# Editing an antibody Fv against a Rosistilla HEAT repeat protein

The site posed a problem of mixed chemistry: on a largely helical surface, leucine, isoleucine and valine lay among acidic and basic side chains. A binder had to cover the greasy patches without burying charges unpaired. The target was a HEAT repeat domain-containing protein from Rosistilla, possibly a single domain of it. None of these binders was made or assayed; all structures and binding effects were predicted.

Target: MPELEEVIDQLWLHNTFAEDPWTVDRAFAAIRDDGEIAIDGLIWALGHKDVGLKLLALRLLREFGEEAKRALQAVEKCLLDGNRLVRIAAGETVRLMQKFADQV

Starting Fv: VH: EVQLVESGGGLVQPGGSLRLSCVASGLTSNPYAMSWVRQAPGKGLEWVSAILDLSGDTYYSDSVKGRFTISRDSSMNTLYLQMDSLRVEDTAVYFCARTDFIYDEDENDLHISREYWGQGTLVTVSS VL: QSVVTQPPSVSAAPGQKVTISCSGGSFILDIDSLSWYQQLPGTAPKLLIYDASNRFSGIPDRFSGSKSGTSATLDITGLQTGDEADYYCGTMDFDKNRYVFGGGTKLTVL

Predicted starting complex, target first:
């Protein structure tokens, strides 16, 4: 079983300040099979001060889609982030998660 | 259209309590934050407290921590501010405010879609 | 004193331009979360500008905001007597998880 520390290590390894589809694909592949532990790592990253890490986490939450729905509260806090790119990414992520709720 | 209406202000002695209410008419599915902002007579604006819609997380200014409690009812139509251990320096007009956000897919941008303020309710703390 | 500083007053004639400054610590202004509010006498505040330069819906384009370094400015052109009001900047202080308003600027239209 992967541990949270291993997920966090993968997030740091793939940390990027700007969206790069290649980097996002590799980061997602590294944690996609870790289930709820992956989501826990992404929520942890949203609480971190590093802008690149927050942007990566928001991008990966969108890749997980419906599986990441429980992260919505942590994503909401990012709507008030000091960094405008983080706020925009959070808005996109909330909208995607609300689309999953509407599909019920 | 959303309207915010505050109530519950009045005259109270130091050490007393008041509960302010802010009733919203109108609904939206957009993520939002609600807040209390006060203005002492002849002074500037002072932020007091805020609550986030989805998480329910609350925030307080240092001047009111431990004395004031922000909350909302289960319907999410009413915001409250419970004010305990009131002091003369809490005398102010108290405004309720709401900020709604919307993500614009076409522009890849986040906007404030709505911003509402109530008319304010006066709290006077005096012996 | 507020950690966010504004001049206490500014004035200009109708049709002219004024600039109102808002200055704070570097991490407040590096965040790009700054808003500008107008408060007409006896009324609640009204949002003008958010994220330093985004004009809120319905606000005329003679109101504009910008940010450089540790300062933000609100420019008002084509001044009208109805612009006579108090103006506040506000921003998040992430170190203390609080919102902070500037001290306010009284605009007089002469």
């Amino acid at each position: 079983m992967p541990e949270l520390e291993e997920v966090i290590d993968q997030l740091w390894l793939h940390n990027t300040f700007a969206e790069d589809p290649w980097t996002v694909d590799r980061a997602f592949a590294a944690i996609r099979d870790d289930g709820e532990i992956a989501i826990d790592g992404l929520i942890w990253a949203l609480g971190h001060k590093d802008v690149g890490l927050k942007l990566l986490a928001l991008r990966l939450l969108r890749e997980f889609g419906e599986e990441a729905k429980r992260a919505l509260q942590a994503v909401e806090k990012c709507l008030l982030d000091g960094n405008r790119l983080v706020r925009i990414a959070a808005g996109e992520t909330v909208r995607l998660m609300q689309k999953f709720a509407d599909q019920v | 259209e959303v309207q915010l209406v505050e109530s519950g202000g009045g005259l109270v002695q130091p050490g007393g309590s008041l509960r302010l209410s802010c009733v919203a008419s109108g609904l939206t599915s957009n993520p939002y934050a609600m807040s209390w902002v006060r203005q002492a007579p002849g002074k500037g604006l002072e932020w007091v407290s805020a609550i986030l819609d989805l998480s329910g997380d609350t925030y307080y200014s240092d001047s009111v921590k431990g004395r004031f409690t922000i909350s909302r009812d289960s319907s999410m139509n009413t915001l409250y501010l419970q004010m305990d251990s009131l002091r003369v320096e809490d005398t102010a007009v108290y405004f309720c405010a709401r900020t709604d956000f919307i993500y614009d897919e076409d522009e890849n941008d986040l906007h404030i879609s709505r911003e509402y303020w109530g008319q304010g309710t006066l709290v006077t703390v005096s012996s | 004193q507020s950690v966010v500083t504004q001049p206490p007053s500014v004035s200009a004639a109708p049709g002219q331009k004024v600039t109102i400054s808002c200055s704070g610590g570097s991490f407040i202004l590096d965040i790009d979360s700054l808003s500008w509010y107008q408060q007409l006498p006896g009324t609640a505040p009204k949002l003008l500008i958010y994220d330093a330069s985004n004009r809120f819906s319905g606000i005329p384009d003679r109101f504009s905001g910008s940010k450089s370094g540790t300062s933000a400015t609100l420019d008002i052109t084509g001044l009208q007597t109805g612009d006579e009001a108090d103006y506040y900047c506000g921003t998040m202080d992430f170190d203390k998880n609080r919102y902070v308003f500037g001290g306010g600027t009284k605009l007089t239209v002469l």

H: and L: mark the binder's heavy and light chains, each numbered sequentially; target residues have no prefix. Each trial was built on and compared with the incumbent, the best design so far.

## Trial 1: H:A33L/H:D109T

For the H:A33L/H:D109T variant, the interface was predicted to bind better. In CDR-H1, H:L33 grazed L80, where alanine had made no steady contact, and H:Y59 also settled against L80. In CDR-H3, H:T109 replaced the aspartate's salt bridge to R84 with a hydrogen bond. Covering the hydrophobic L80 may have outweighed the lost charge pair. Both edits were kept.

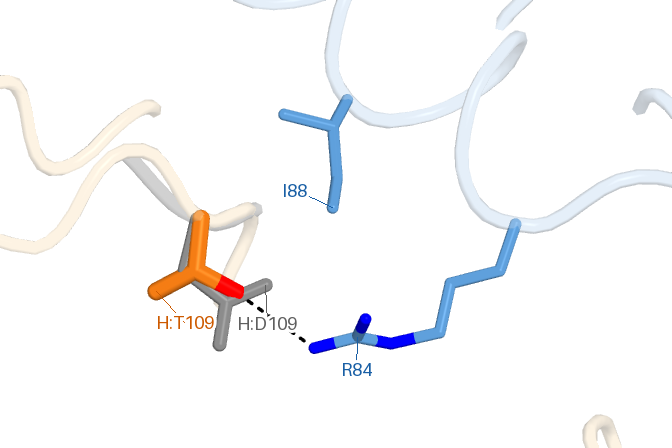
H:D109T near R84 and I88, with the old side chain gray, the new one orange and target residues blue. These views use one predicted model apiece and draw its polar contacts as dashes; a bond that most other predictions lack is treated as absent in the text.

## Trial 2: H:P31V/H:S55Q

A quick computational pass on H:P31V/H:S55Q suggested that it hurt binding. In CDR-H1, valine kept the proline's contact with L79 but lost V94. In CDR-H2, glutamine still touched Q73 but gave up the serine's K77 packing and its backbone and side-chain hydrogen bonds to E76. H:D53 also lost its bond to E76, so the longer side chain may have displaced the loop. The incumbent stayed.

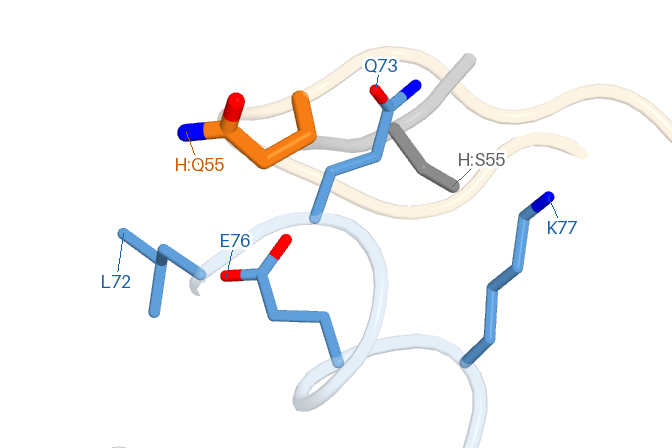
H:S55Q beside L72, Q73, E76 and K77.

## Trial 3: H:D57R/H:Y103W

According to the prediction, H:D57R/H:Y103W made the binder far worse at holding the target. H:D57 in CDR-H2 had formed a salt bridge with K77, and H:Y103 in CDR-H3 had lain against I88, G91 and E92. The variant could not be placed reliably. Charge repulsion from K77 or crowding by the larger ring were plausible causes. Neither edit was kept.

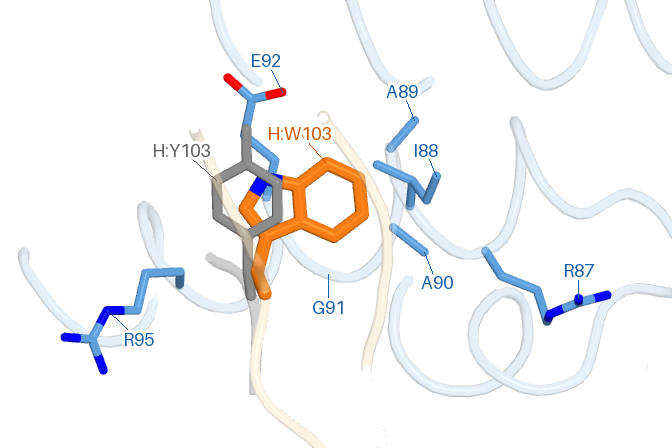
H:Y103W near I88, G91, E92 and R95, with the variant overlaid on the incumbent's pose.

## Trial 4: H:L33M/H:S55Q

With H:L33M/H:S55Q, the modelled interface bound far worse. No trustworthy pose emerged, leaving the new contacts unknown. The leucine had only brushed L80, whereas the serine had hydrogen-bonded to E76. Glutamine's second appearance cast suspicion on it, without clearing methionine. The incumbent stood.

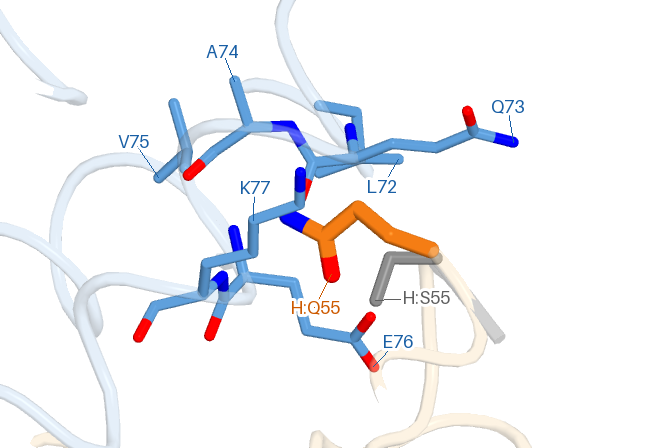
H:L33M/H:S55Q overlaid on the incumbent's pose, showing H:S55Q near Q73, E76 and K77.

## Trial 5: L:A52V/L:M92W

On computation, L:A52V/L:M92W seemed to help binding. Neither alanine nor valine at L:52 in CDR-L2 made steady contact. In CDR-L3, tryptophan reached L80, which methionine had not held, and L:F94 gained contact there too. Aromatic cover for this leucine was the likeliest explanation, though the edits were not separated. Both were carried forward.

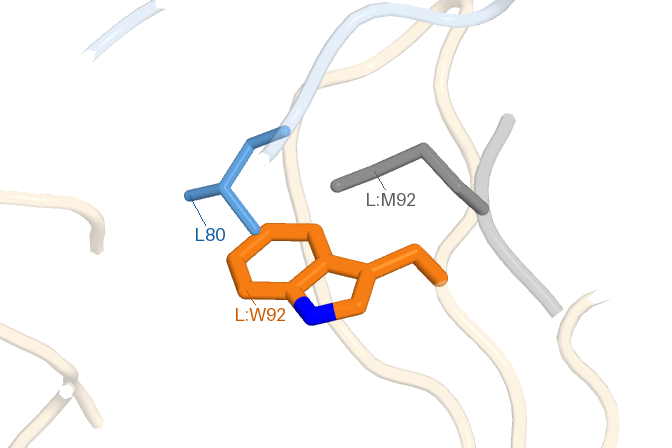
L:M92W beside L80.

## Trial 6: H:D53S/L:S33D

H:D53S/L:S33D was predicted to make the binder better at holding the target. In CDR-H2, serine preserved the backbone hydrogen bond to E76, added a side-chain bond and removed a negative charge close to that glutamate. L:D33 in CDR-L1 only skimmed R87, as serine had, but offered it an opposite charge. Either change could have helped, and the pair entered the incumbent.

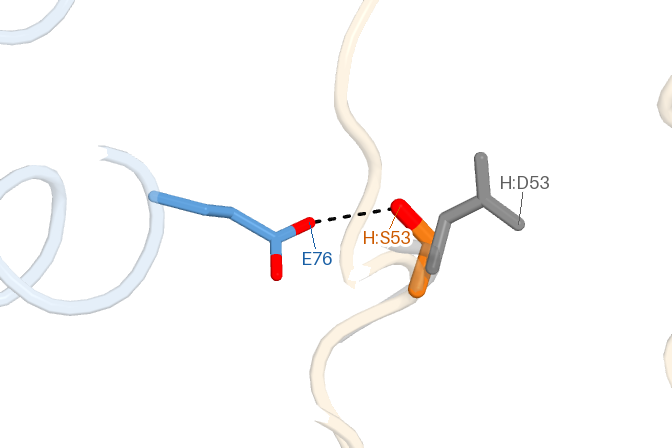
H:D53S beside E76.

## Trial 7: H:L52F/H:S55D

For H:L52F/H:S55D, the computed interface bound far worse. H:L52 in CDR-H2 had fitted against E76, K77 and L80, with H:S55 bonded to E76. The variant had no dependable pose. Phenylalanine may have been too bulky, and aspartate may have repelled E76. Both were dropped.

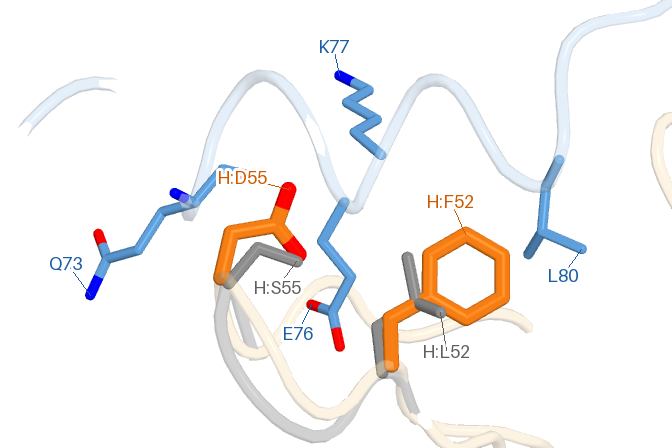
H:L52F/H:S55D near Q73, E76, K77 and L80, with the variant overlaid on the incumbent's pose.

## Trial 8: H:S53D/L:I31G

A quick prediction for H:S53D/L:I31G suggested that it hurt binding. Restoring aspartate kept the backbone bond to E76 but exchanged the hydroxyl's bond for a nearby like charge. L:31 in CDR-L1 made no steady contact either way, though glycine could have loosened the loop. The cost could not be assigned to either edit, and the incumbent remained.

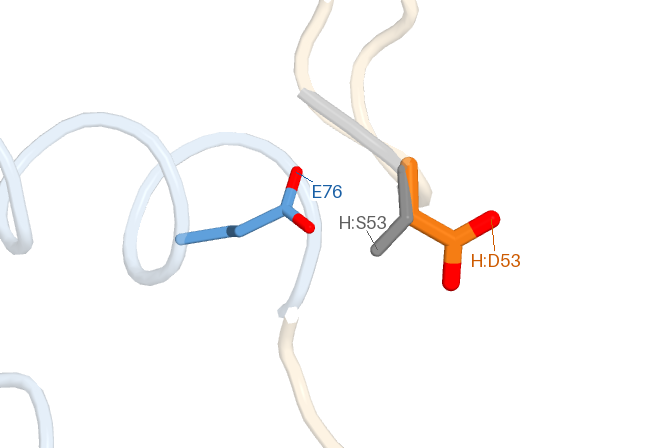
H:S53D beside E76.

## Trial 9: H:S53D/H:S113A

According to the prediction, H:S53D/H:S113A made the binder better at holding the target. Aspartate again sat close to E76, bonded through its backbone, while H:113 in CDR-H3 had no steady contact before or after. Elsewhere, H:F101 gained packing against L79 and L80, L:D32 gained a salt bridge to R84, and L:F94 left D81. Alanine may have reshaped CDR-H3 indirectly. Since H:S53D had accompanied both a loss and a gain, its charge was evidently not decisive. Both edits were kept.

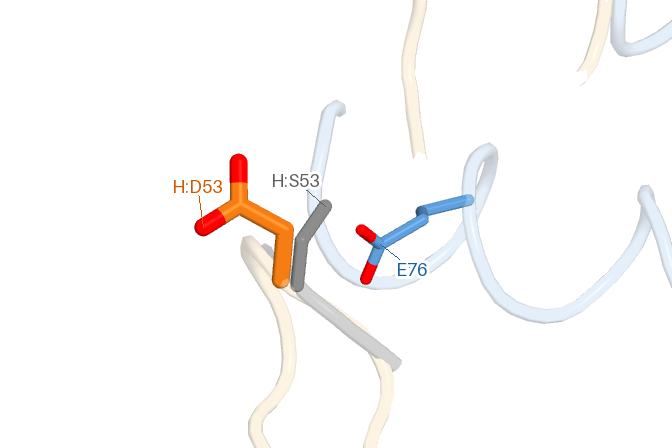
H:S53D beside E76, in the H:S53D/H:S113A variant.

## Trial 10: H:L52V/L:F94L

The H:L52V/L:F94L interface was predicted to bind far worse. H:L52 had touched E76, K77 and L80, and L:F94 in CDR-L3 had covered L80, G82 and R87. The pose became too uncertain to read. Shrinking both side chains may have opened gaps around L80. The incumbent was unchanged.

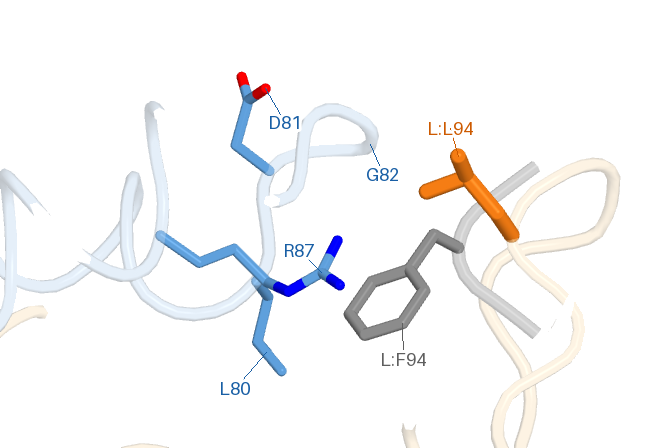
L:F94L near L80, D81, G82 and R87, with the variant overlaid on the incumbent's pose.

## Trial 11: H:Y32F/H:S55G

In the model, H:Y32F/H:S55G seemed to hurt binding badly. H:32 in CDR-H1 only grazed E76 with either ring. Glycine retained the backbone bond to E76 but lost the serine's side-chain bond and its packing against Q73 and K77. The salt bridge from H:D57 to K77 and the H:F101 packing also disappeared. The serine thus appeared to steady its surroundings, though the tyrosine hydroxyl may also have mattered. Neither edit was kept.

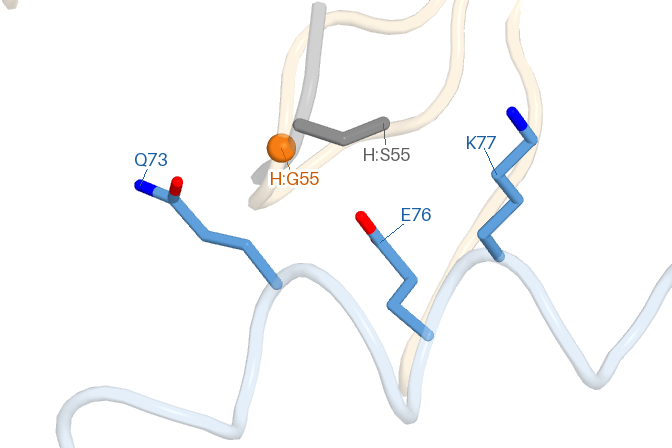
H:S55G beside Q73, E76 and K77.

## Trial 12: H:Y103H/L:F94A

H:Y103H/L:F94A left the binder worse at holding the target, according to the prediction. Histidine stayed against G91 and E92 but traded the tyrosine's packing and backbone bond with R95 for a side-chain hydrogen bond. Alanine barely reached L80, D81 and G82, and lost R87. New contacts from H:E105 to R95 and from L:W92 to the L80 backbone apparently did not repay the reduced aromatic surface. The incumbent stayed.

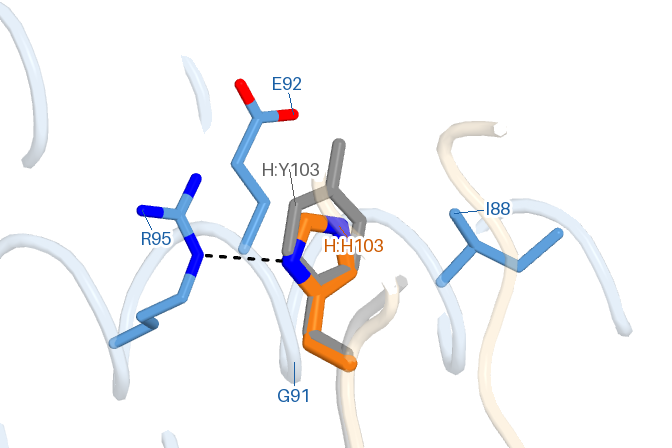
H:Y103H beside I88, G91, E92 and R95.

## Trial 13: H:L33R/H:T109N

For the H:L33R/H:T109N variant, the modelled interface bound far worse. Arginine brushed L80 as leucine had, and asparagine hydrogen-bonded to R84, where threonine by then only skimmed R84 and I88. However, H:F101 lost L79 and L80, and H:L52 lost E76. A bulky charged group beside the hydrophobic patch may have disturbed its packing. Both edits were discarded.

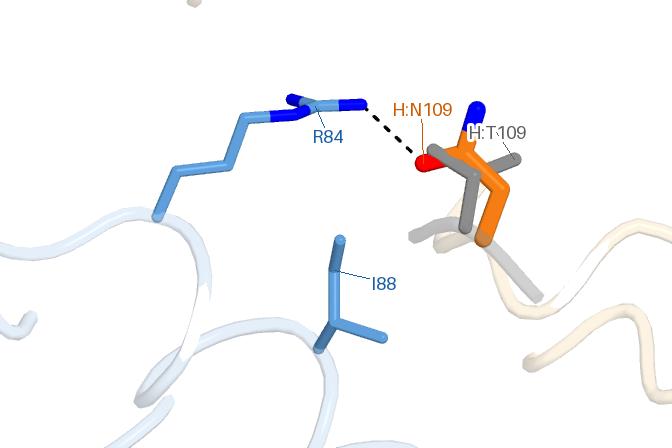
H:T109N beside R84 and I88.

## Trial 14: H:F101M/L:W92F

A computed pass on H:F101M/L:W92F suggested that it hurt binding severely. Methionine in CDR-H3 kept L79 but lost L80, and L:F92 lacked the tryptophan's steady contact with L80. H:L110 also left L79, and the salt bridge from L:D32 to R84 broke. Hydrophobicity alone seemed insufficient without the reach and shape to cover L80. The incumbent stood.

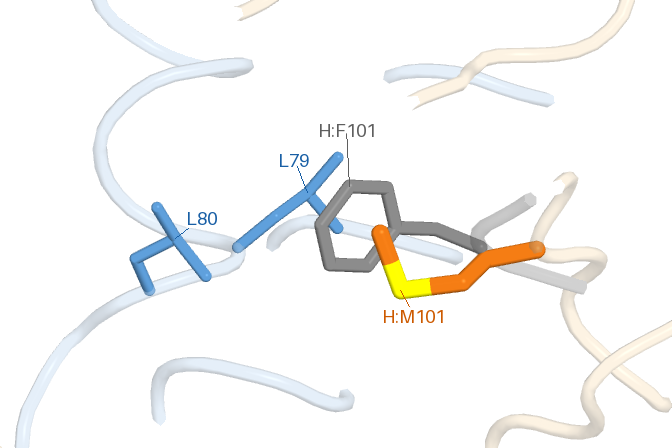
H:F101M beside L79 and L80.

## The final design and the target's preferences

The best design came from trial 9. It carried H:A33L/H:D109T/H:S113A/L:S33D/L:A52V/L:M92W, with H:53 back at aspartate. It was predicted to bind far better than the start, with a confidently modelled interface.

Final Fv: VH: EVQLVESGGGLVQPGGSLRLSCVASGLTSNPYLMSWVRQAPGKGLEWVSAILDLSGDTYYSDSVKGRFTISRDSSMNTLYLQMDSLRVEDTAVYFCARTDFIYDEDENTLHIAREYWGQGTLVTVSS VL: QSVVTQPPSVSAAPGQKVTISCSGGSFILDIDDLSWYQQLPGTAPKLLIYDVSNRFSGIPDRFSGSKSGTSATLDITGLQTGDEADYYCGTWDFDKNRYVFGGGTKLTVL

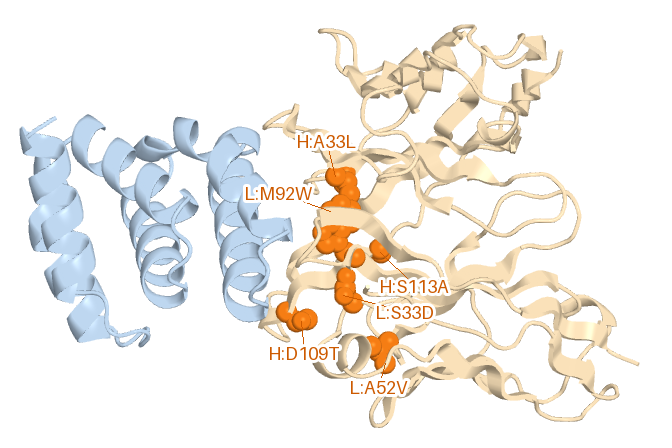
The final complex, with the target pale blue, the binder pale orange and side chains that differ from the start as orange spheres.

Because edits came in pairs, preferences at single positions remained inferences. The predictions favored closely fitted hydrophobic cover for L79 and L80: aromatics at H:Y59, H:F101, L:W92 and L:F94, leucines at H:52 and H:110, and H:P31 spanning L79 and V94. They favored a small hydroxyl at H:55, holding E76 alongside the CDR-H2 backbone, and tyrosine at H:103 against G91, E92 and R95. Acidic side chains met the target's bases, with H:D57 at K77, H:E105 at R95 and L:D32 at R84. H:53 tolerated serine or aspartate, and H:109 did not need a charge.

The predictions disfavored variants that shrank the aromatics around L80, resized H:L52, replaced H:S55 or H:Y103, or put arginine at H:33 or H:57.